# Nanobody mutations at a Pseudoclavibacter nitroreductase interface

The target was a nitroreductase from Pseudoclavibacter. The site spanned helices, strands and loops, with both hydrophobic and charged side chains.

Target sequence: MSEQQTVDAGARRVPTSEPVIDLIAGRWSPRAFSDATVSDATLAAGLEAARLAPSAYNSQPWRFIVGRRGGHVFDRILAHLIPFNQGWARDAAALVLNVAVIEADGRKAPLALYDLGLAVQSLVLQLQASDVASHQISGIDPDALDSEFGLGAGELAGLHAVTVTVIGVPGDPAQLDAGTRERETAPRERLPLDELVLLAD

Starting nanobody (VHH): QVQLVESGGGLVQAGGSLRLSCAASGSIFIINVMGWYRQAPGKQRELVAAITSGGDTNYADSVKGRFTISRDNAKNTVYLQMNSLKPGDTAVYYCNLAQPLLRKLLEYWGQGTQVTVSS

A model of the two together, with the target as the first chain:
């Protein structure tokens, strides 16, 4: 008896109560990544999608630092993730440090973090269109990343590290420890829509 | 404004077991990572095991299958069950709490508890 186990992409799809485009319904956040690379064109398209995101007053308060596995920028980002995240994110094809412009021209940008989230989700969905998955992490050291890349000083005054997008082709969950593997393969759940809509006409 | 109190260290024979505890008090956020690091003399502090508030775990390769991390979120307490101890596990074990905020990492450490494994 022989058996080959593969990740079932349909099993990661969340049941929906309304029609939803496949890109959104099928998106998930793996921790297991294969050693496959992600092409320059695919990453560039993701960043282009982020560039087109809406923002308050068209302020576009986002910047990105992009590291590819094997490169110096990747290693510099990886070094400043908390150790829990270093353990799995080292296998990713790319790491994108998401940077907010929280102040420009002497004026604060109080919606910059919200706007950054819009851009990052556009990046995520564009990558998904090429079957490239991603995982957002906040378990980073933002002060260390600011220091590493000179954010908040000189020409980069008002810029600060916020999150990291871990990018790659999903790998075999067997590379994860048993507890994490169970969570990675479990059915995904979302609160029902009627809990999320607090009031409607 | 977080305090971490470790307990459970001591001297044990090779092949024995110990259970470490760490209770966190103060401003504990819903999303956090608790864990155990160790430092042997002359070596750098290294991650032993960590567990998120959601239950995801990460173990150093040298302890997989021997150590088990768990937590009680209601008590903000993390536990490390250490089985099949080896002399190479001898170190000061430190509890860690990491609370990521979008622009800041709030990180806290216990004072450490000695684990000594004799041959």
């Amino acid at each position: 008896m022989s058996e080959q186990q593969t990740v079932d992409a349909g099993a990661r799809r969340v049941p929906t109560s309304e029609p939803v485009i496949d890109l959104i319904a099928g998106r998930w956040s793996p921790r297991a990544f294969s050693d496959a690379t992600v092409s320059d064109a695919t990453l560039a398209a993701g960043l282009e999608a982020a560039r087109l995101a809406p923002s308050a007053y068209n302020s576009q308060p986002w910047r990105f630092i992009v590291g590819r596995r094997g490169g110096h920028v990747f290693d510099r980002i990886l070094a400043h993730l908390i150790p829990f995240n270093q353990g799995w994110a080292r296998d990713a094809a790319a790491l994108v440090l998401n940077v907010a412009v929280i102040e420009a021209d002497g004026r604060k940008a109080p919606l910059a973090l919200y706007d950054l989230g819009l851009a990052v989700q556009s990046l995520v969905l564009q990558l998904q269109a090429s079957d490239v998955a991603s995982h957002q992490i906040s378990g980073i050291d933002p002060d260390a990343l600011d220091s590493e890349f000179g954010l908040g000083a000189g020409e980069l005054a008002g810029l600060h590290a916020v999150t990291v997008t871990v990018i790659g082709v999903p790998g075999d969950p067997a590379q994860l420890d048993a507890g994490t593997r169970e969570r990675e393969t479990a059915p995904r759940e979302r609160l029902p829509l009627d809990e999320l809509v607090l009031l409607a006409d | 404004q977080v305090q971490l109190v470790e307990s459970g260290g001591g001297l044990v024979q090779a092949g024995g077991s110990l259970r470490l505890s760490c209770a966190a008090s103060g401003s504990i956020f819903i999303i956090n990572v608790m864990g155990w690091y160790r430092q042997a003399p002359g070596k750098q502090r290294e991650l032993v095991a960590a567990i998120t508030s959601g239950g995801d775990t990460n173990y150093a390769d040298s302890v997989k299958g021997r150590f088990t991390i768990s937590r009680d979120n209601a008590k903000n307490t993390v536990y490390l069950q250490m089985n099949s101890l080896k002399p190479g596990d001898t170190a000061v074990y430190y509890c860690n709490l990491a609370q990521p905020l979008l622009r800041k990492l709030l990180e806290y450490w216990g004072q450490g508890t000695q684990v000594t494994v004799s041959s």

All structures and binding outcomes here came from computational prediction, not measurement. Numbering runs sequentially along each chain and follows no antibody scheme. Each mutant was made from, and compared with, the best nanobody so far, called the parent.

## 1. Leu105Lys

Leu105 in CDR3 rested against target Ile82 and Asp141. With Leu105Lys, predicted affinity worsened sharply, and the mutant could not be placed reliably. Despite the nearby aspartate, a charge beside Ile82 was probably a poor substitute for hydrophobic contact.

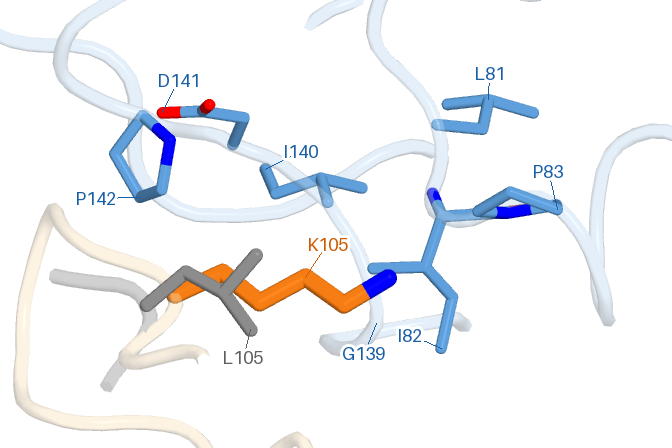
Leu105Lys laid onto the parent's pose near target Ile82 and Asp141, with the old side chain gray, the new one orange and target residues blue. The close-ups each come from a single predicted structure, whose polar contacts are dashed; the discussion ignores those that don't recur across predictions.

## 2. Asn58Tyr

Asn58 in CDR2 touched target Phe84 and hydrogen-bonded to its backbone. In the modelled complex, Asn58Tyr was roughly affinity-neutral and was not kept. Tyrosine lost the hydrogen bond but lay against both Phe84 and Gly87, which may have compensated.

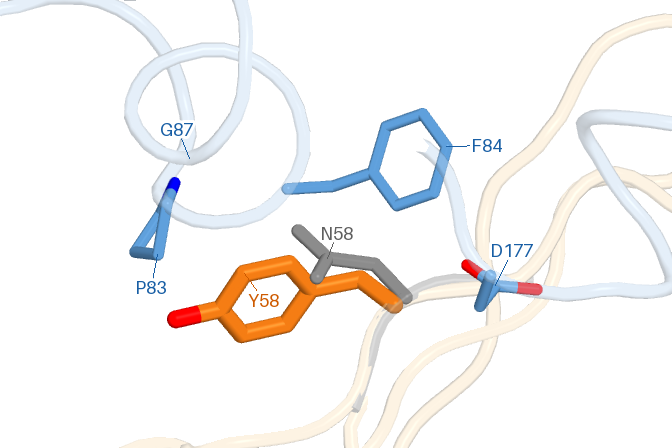
Asn58Tyr with target Phe84 and Gly87.

## 3. Tyr59Arg

Tyr59 in CDR2 leaned on target Asp177. The predicted consequence of Tyr59Arg was stronger binding, and this mutant became the parent. Arg59 formed a salt bridge with Asp177 and hydrogen-bonded to it through its own backbone, while binder Thr57 reached target Gly179. Pairing opposite charges likely explained the gain.

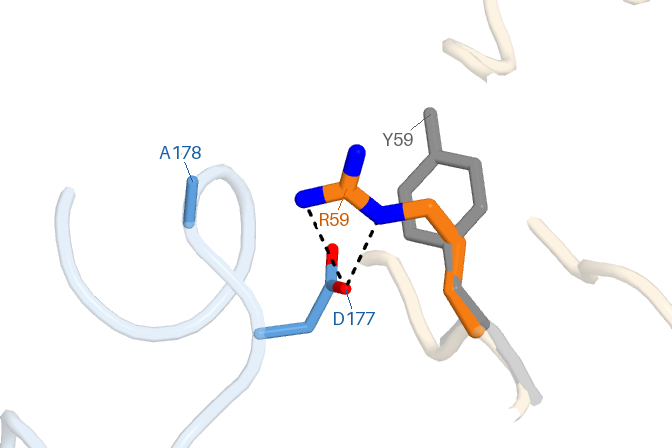
Tyr59Arg with target Asp177 and Ala178.

## 4. Ala50Gly

Ala50 in CDR2 sat against target Phe84. Were the binder to take on Ala50Gly, the model indicated, binding would improve, so the mutation was carried forward. Gly50 only grazed Phe84, and no new contact explained the gain. Removing the methyl group may have given the ring more room.

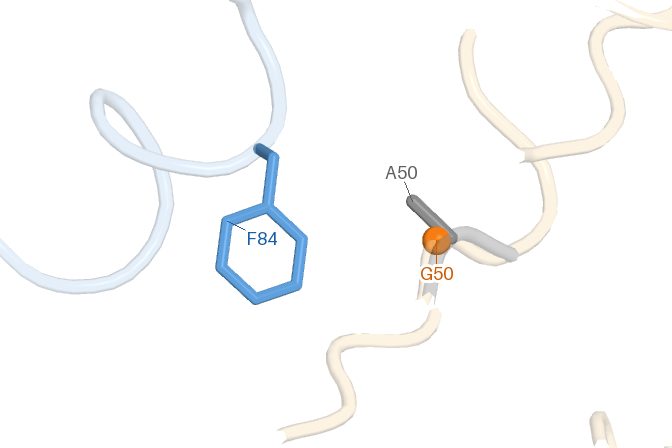
Ala50Gly with target Phe84.

## 5. Pro100Arg and Leu101Asn

In CDR3, Pro100 contacted target Ser138 and Gly139, while Leu101 brushed target Pro142. With both mutations, predicted affinity improved, and the pair joined the parent.

Arg100 hydrogen-bonded to the backbones of target Ser138 and Val162 and lay along Pro142, while Asn101 made no lasting contact. Binder Arg103 gained a backbone hydrogen bond to target His160, and binder Leu102 lost touch with Val162. Arginine's reach and hydrogen-bond donors plausibly helped, though neither mutation was tested alone.

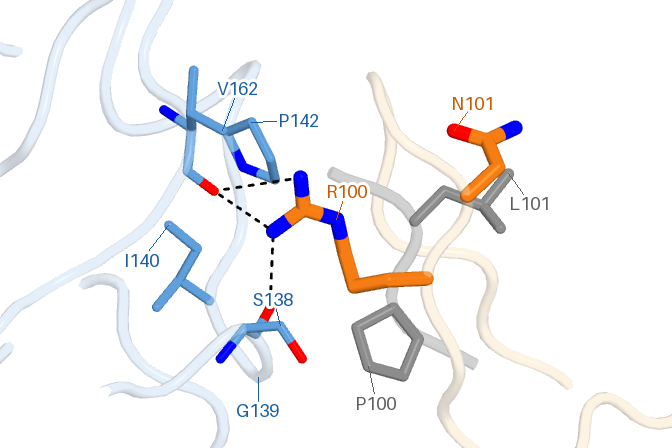
Pro100Arg and Leu101Asn with target Ser138, Pro142 and Val162.

## 6. Asp56Gln and Leu105Pro

Asp56 in CDR2 formed salt bridges with target Arg31 and Arg183 and touched Thr180. Leu105 lay against target Ile82, Ile140 and Asp141. In the modelled complex, the pair was strongly affinity-reducing, and no dependable pose emerged. Glutamine removed the negative charge, and proline may have distorted CDR3. Either could have been responsible.

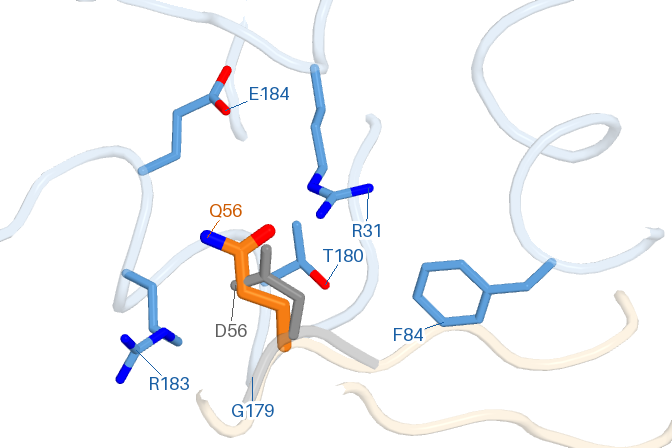
Asp56Gln laid onto the parent's pose near target Arg31 and Arg183.

## 7. Arg100Glu

Arg100 donated hydrogen bonds to the backbones of target Ser138 and Val162 and touched Pro142. The computed consequence of Arg100Glu was weaker binding. Glu100 hydrogen-bonded to Ser138 but reached neither Val162 nor Pro142. A shorter carboxylate side chain cannot donate to backbone carbonyls, which probably accounted for the loss.

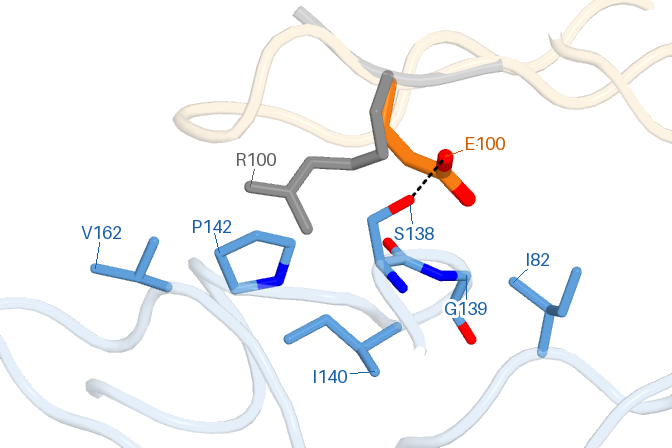
Arg100Glu with target Ser138, Pro142 and Val162.

## 8. Asp56Glu and Arg100Lys

Asp56 bridged target Arg31 and Arg183, and Arg100 bonded to the target backbone at Ser138 and Val162. Were the binder to adopt both mutations, a large loss of binding would be expected.

Glu56 kept the salt bridge to Arg31 but not to Arg183. Lys100 kept the hydrogen bond to Val162 but not to Ser138. Both charges were conserved, so geometry apparently mattered, though the loss could not be assigned to one position.

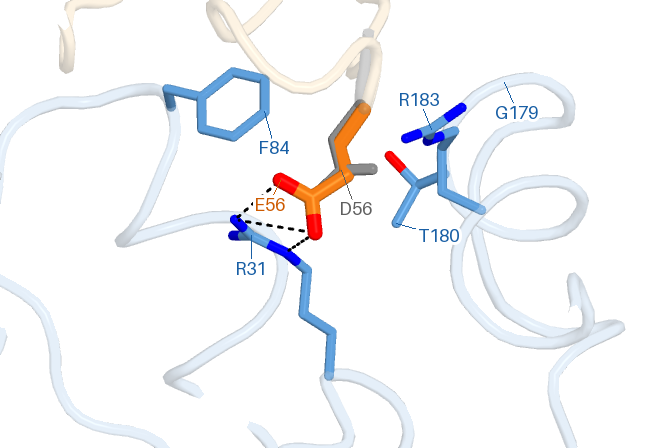
Asp56Glu with target Arg31, Thr180 and Arg183.

## 9. Asp56Val and Arg100Pro

Asp56 paired with the target's arginines, while Arg100 engaged target Ser138, Pro142 and Val162. With valine and proline in their places, predicted affinity worsened. Val56 touched Arg31, Phe84 and Thr180 without salt bridges, and Pro100 merely rested on Ser138. Lost polar contacts were the likely cause, although the contacts did not explain why this pair fared better than the charge-conserving one.

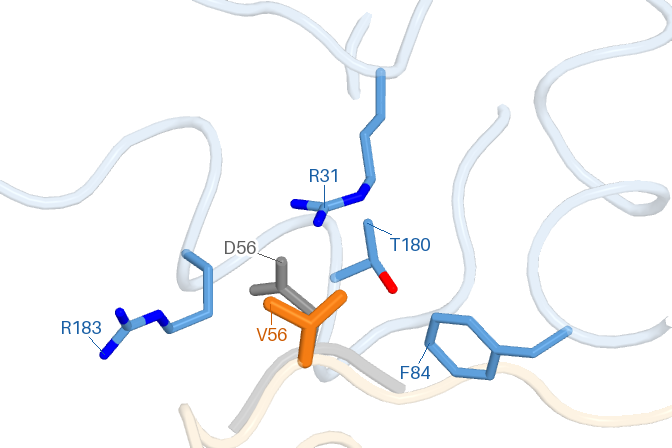
Asp56Val with target Arg31, Phe84, Thr180 and Arg183.

## 10. Val33Trp and Arg103Phe

Val33 in CDR1 touched target Ile82 and Phe84, and the backbone of Arg103 in CDR3 hydrogen-bonded to target His160. In the modelled complex, the pair was about affinity-neutral and was not kept. Trp33 retained valine's contacts and extended to target Ser138 and Gly139. Phe103 lost the hydrogen bond but lay against target Ile102 and His160. Gains and losses may have cancelled.

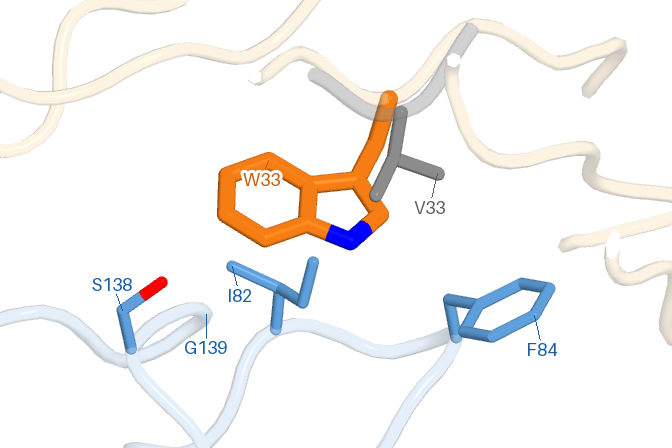
Val33Trp with target Ile82, Phe84, Ser138 and Gly139.

## 11. Gly55Arg

Gly55 in CDR2 made only glancing contact with target Arg183. The predicted consequence of Gly55Arg was essentially preserved binding, and the parent stood. Arg55 hydrogen-bonded to Arg183 through its own backbone, so the new side chain seemingly contributed little.

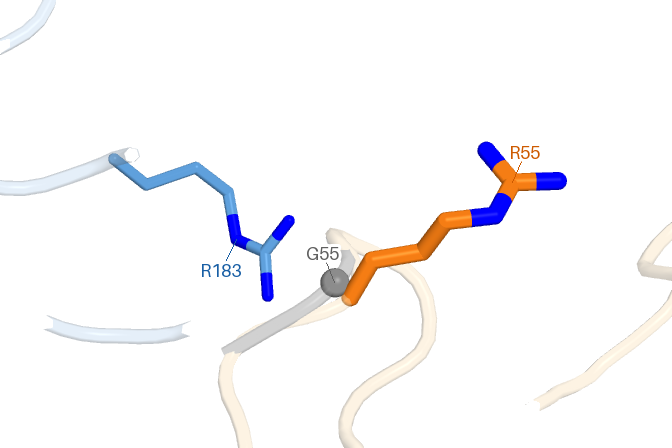
Gly55Arg with target Arg183.

## 12. Gly50Trp and Arg103His

Gly50 lay at the edge of target Phe84, and Arg103 made its backbone hydrogen bond to target His160. Were the binder to carry both mutations, binding would be expected to fall steeply. The model found no trustworthy arrangement. Crowding by Trp50 was the likelier cause, since the preceding Phe103 mutant had held up, but the pair was not separated.

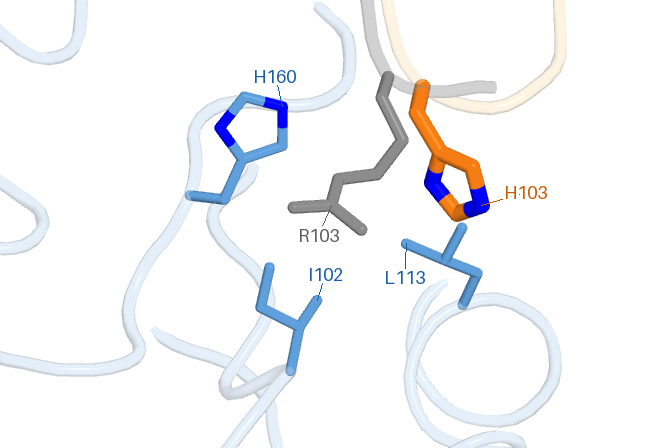
Arg103His laid onto the parent's pose near target Ile102, Leu113 and His160.

## 13. Val33Lys

Val33 nestled against target Ile82 and Phe84. With Val33Lys, predicted affinity worsened greatly, and the binder's placement became uncertain. Because a mutant carrying the bulkier tryptophan had been tolerated, the problem was probably charge on a hydrophobic patch rather than size.

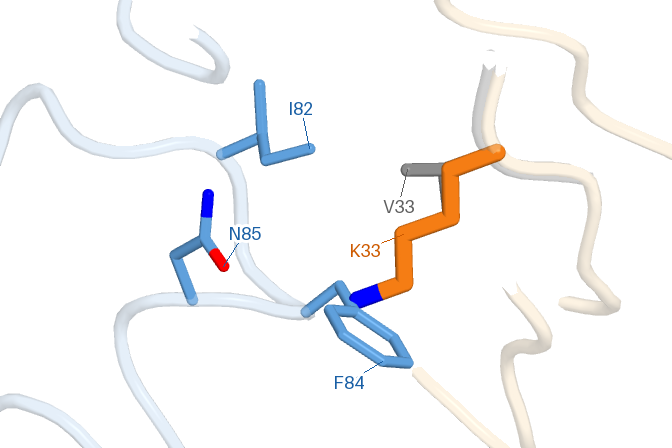
Val33Lys laid onto the parent's pose near target Ile82 and Phe84.

## 14. Gly50Arg

Gly50 scarcely reached target Phe84. For the modelled complex, Gly50Arg was strongly affinity-reducing and left no reliable pose. A long, charged side chain presumably did not fit where even alanine had been less favorable than glycine.

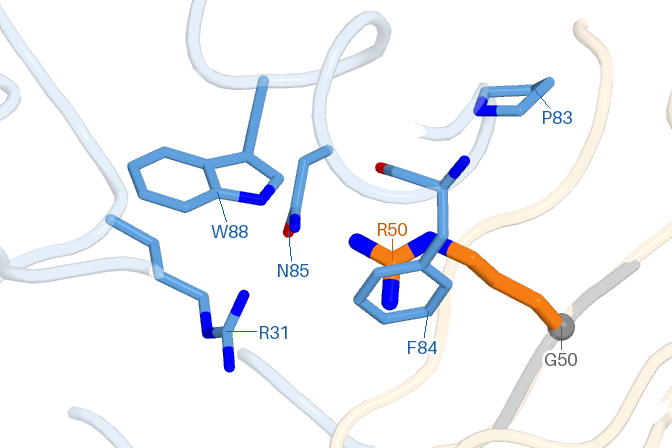
Gly50Arg laid onto the parent's pose near target Pro83, Phe84 and Asn85.

## 15. Gly50Phe

Gly50 offered no side chain to target Phe84. The computed consequence of Gly50Phe was much weaker binding, with no credible pose. An uncharged ring had fared as poorly as arginine, suggesting that space was the limit here.

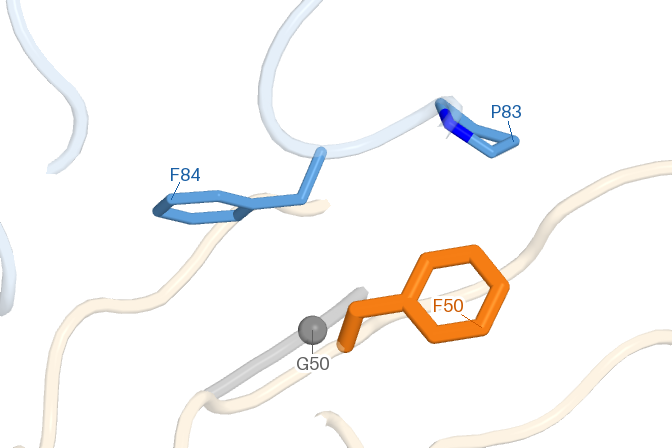
Gly50Phe with target Pro83 and Phe84.

## 16. Leu102Val

Leu102 in CDR3 touched target Leu113. Were the binder to take on Leu102Val, little change in binding would be expected, so the parent was retained. Val102 still reached Leu113, and a smaller hydrophobic side chain appeared sufficient.

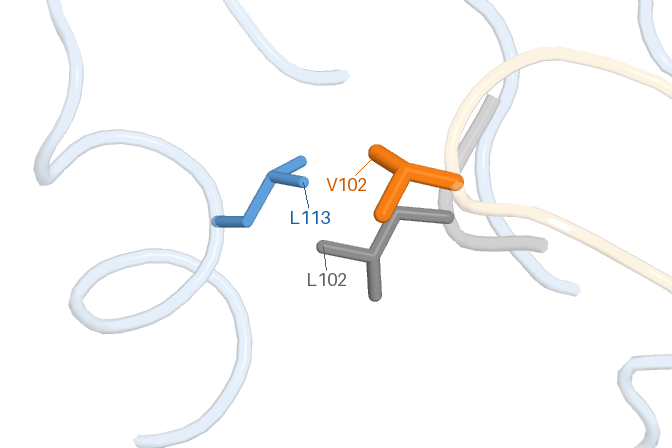
Leu102Val with target Leu113.

## 17. Asp56Trp and Arg100Lys

Asp56 held target Arg31 and Arg183, and Arg100 bonded to the backbones of target Ser138 and Val162. With both mutations, predicted affinity worsened severely, and the complex could not be modelled with confidence. Tryptophan removed the acid and added bulk between the arginines, a plausible cause, though Lys100 may also have contributed.

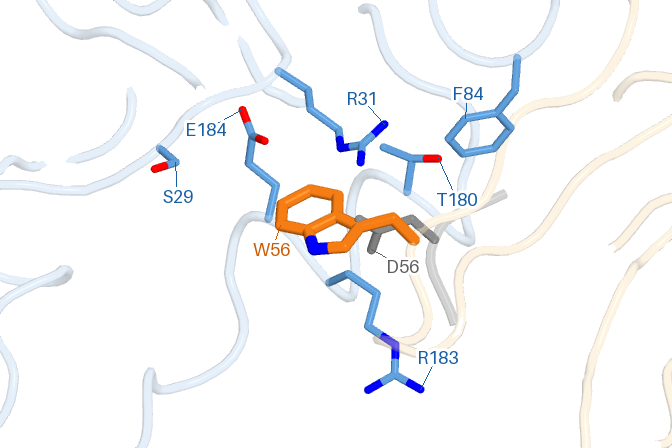
Asp56Trp with target Arg31, Thr180 and Arg183.

## 18. Thr52Lys

Thr52 in CDR2 rested on target Phe84. In the modelled complex, Thr52Lys was affinity-reducing. Lys52 still touched Phe84, so lost contact did not explain the result. A positive charge beside that ring and near target Arg31 may have been unfavorable.

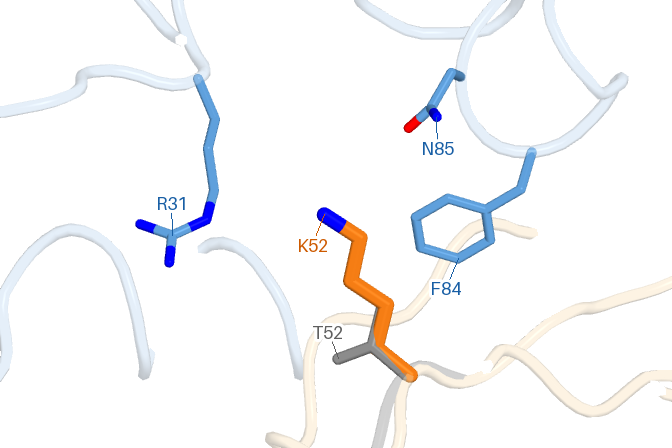
Thr52Lys with target Arg31, Phe84 and Asn85.

## The resulting design

The best design was mutant 5, carrying Ala50Gly, Tyr59Arg, Pro100Arg and Leu101Asn. It was predicted to bind far better than the starting nanobody, with a confidently modelled interface.

Final sequence: QVQLVESGGGLVQAGGSLRLSCAASGSIFIINVMGWYRQAPGKQRELVAGITSGGDTNRADSVKGRFTISRDNAKNTVYLQMNSLKPGDTAVYYCNLAQRNLRKLLEYWGQGTQVTVSS

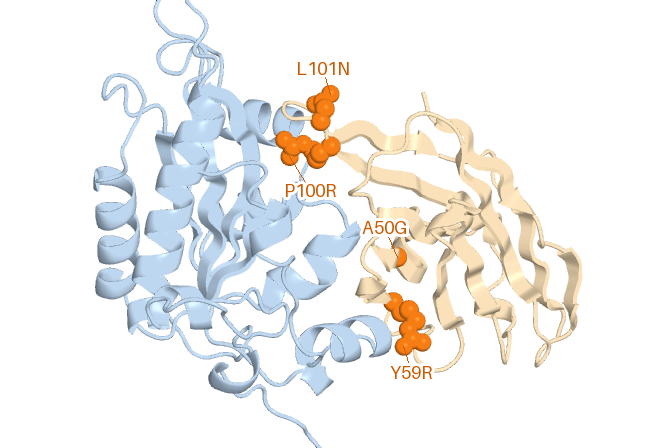
The whole final complex, with the target pale blue, the binder pale orange and side chains that differ from the start as orange spheres.

## What the predictions favored

The target's Ile82, Pro83 and Phe84 formed a hydrophobic anchor, covered by binder Val33, Thr52, Asn58 and Leu105 and by framework Tyr37 and Leu47. The predictions favored uncharged side chains here and disfavored lysine at binder positions 33, 52 and 105. Position 50 did best as glycine, and every mutant with a large residue there did far worse.

Around that patch, the predictions favored binder Arg59 opposite target Asp177, and binder Arg100 donating hydrogen bonds to the target backbone at Ser138 and Val162, where glutamate did worse. They also supported keeping binder Asp56 between target Arg31 and Arg183, although it was only ever replaced alongside another mutation. Conserving charge at both 56 and 100 was not enough.

Binder positions 55, 58 and 102 accepted the substitutions tried, as did 33 and 103 when both became aromatic, but the added or altered contacts brought no clear predicted gain.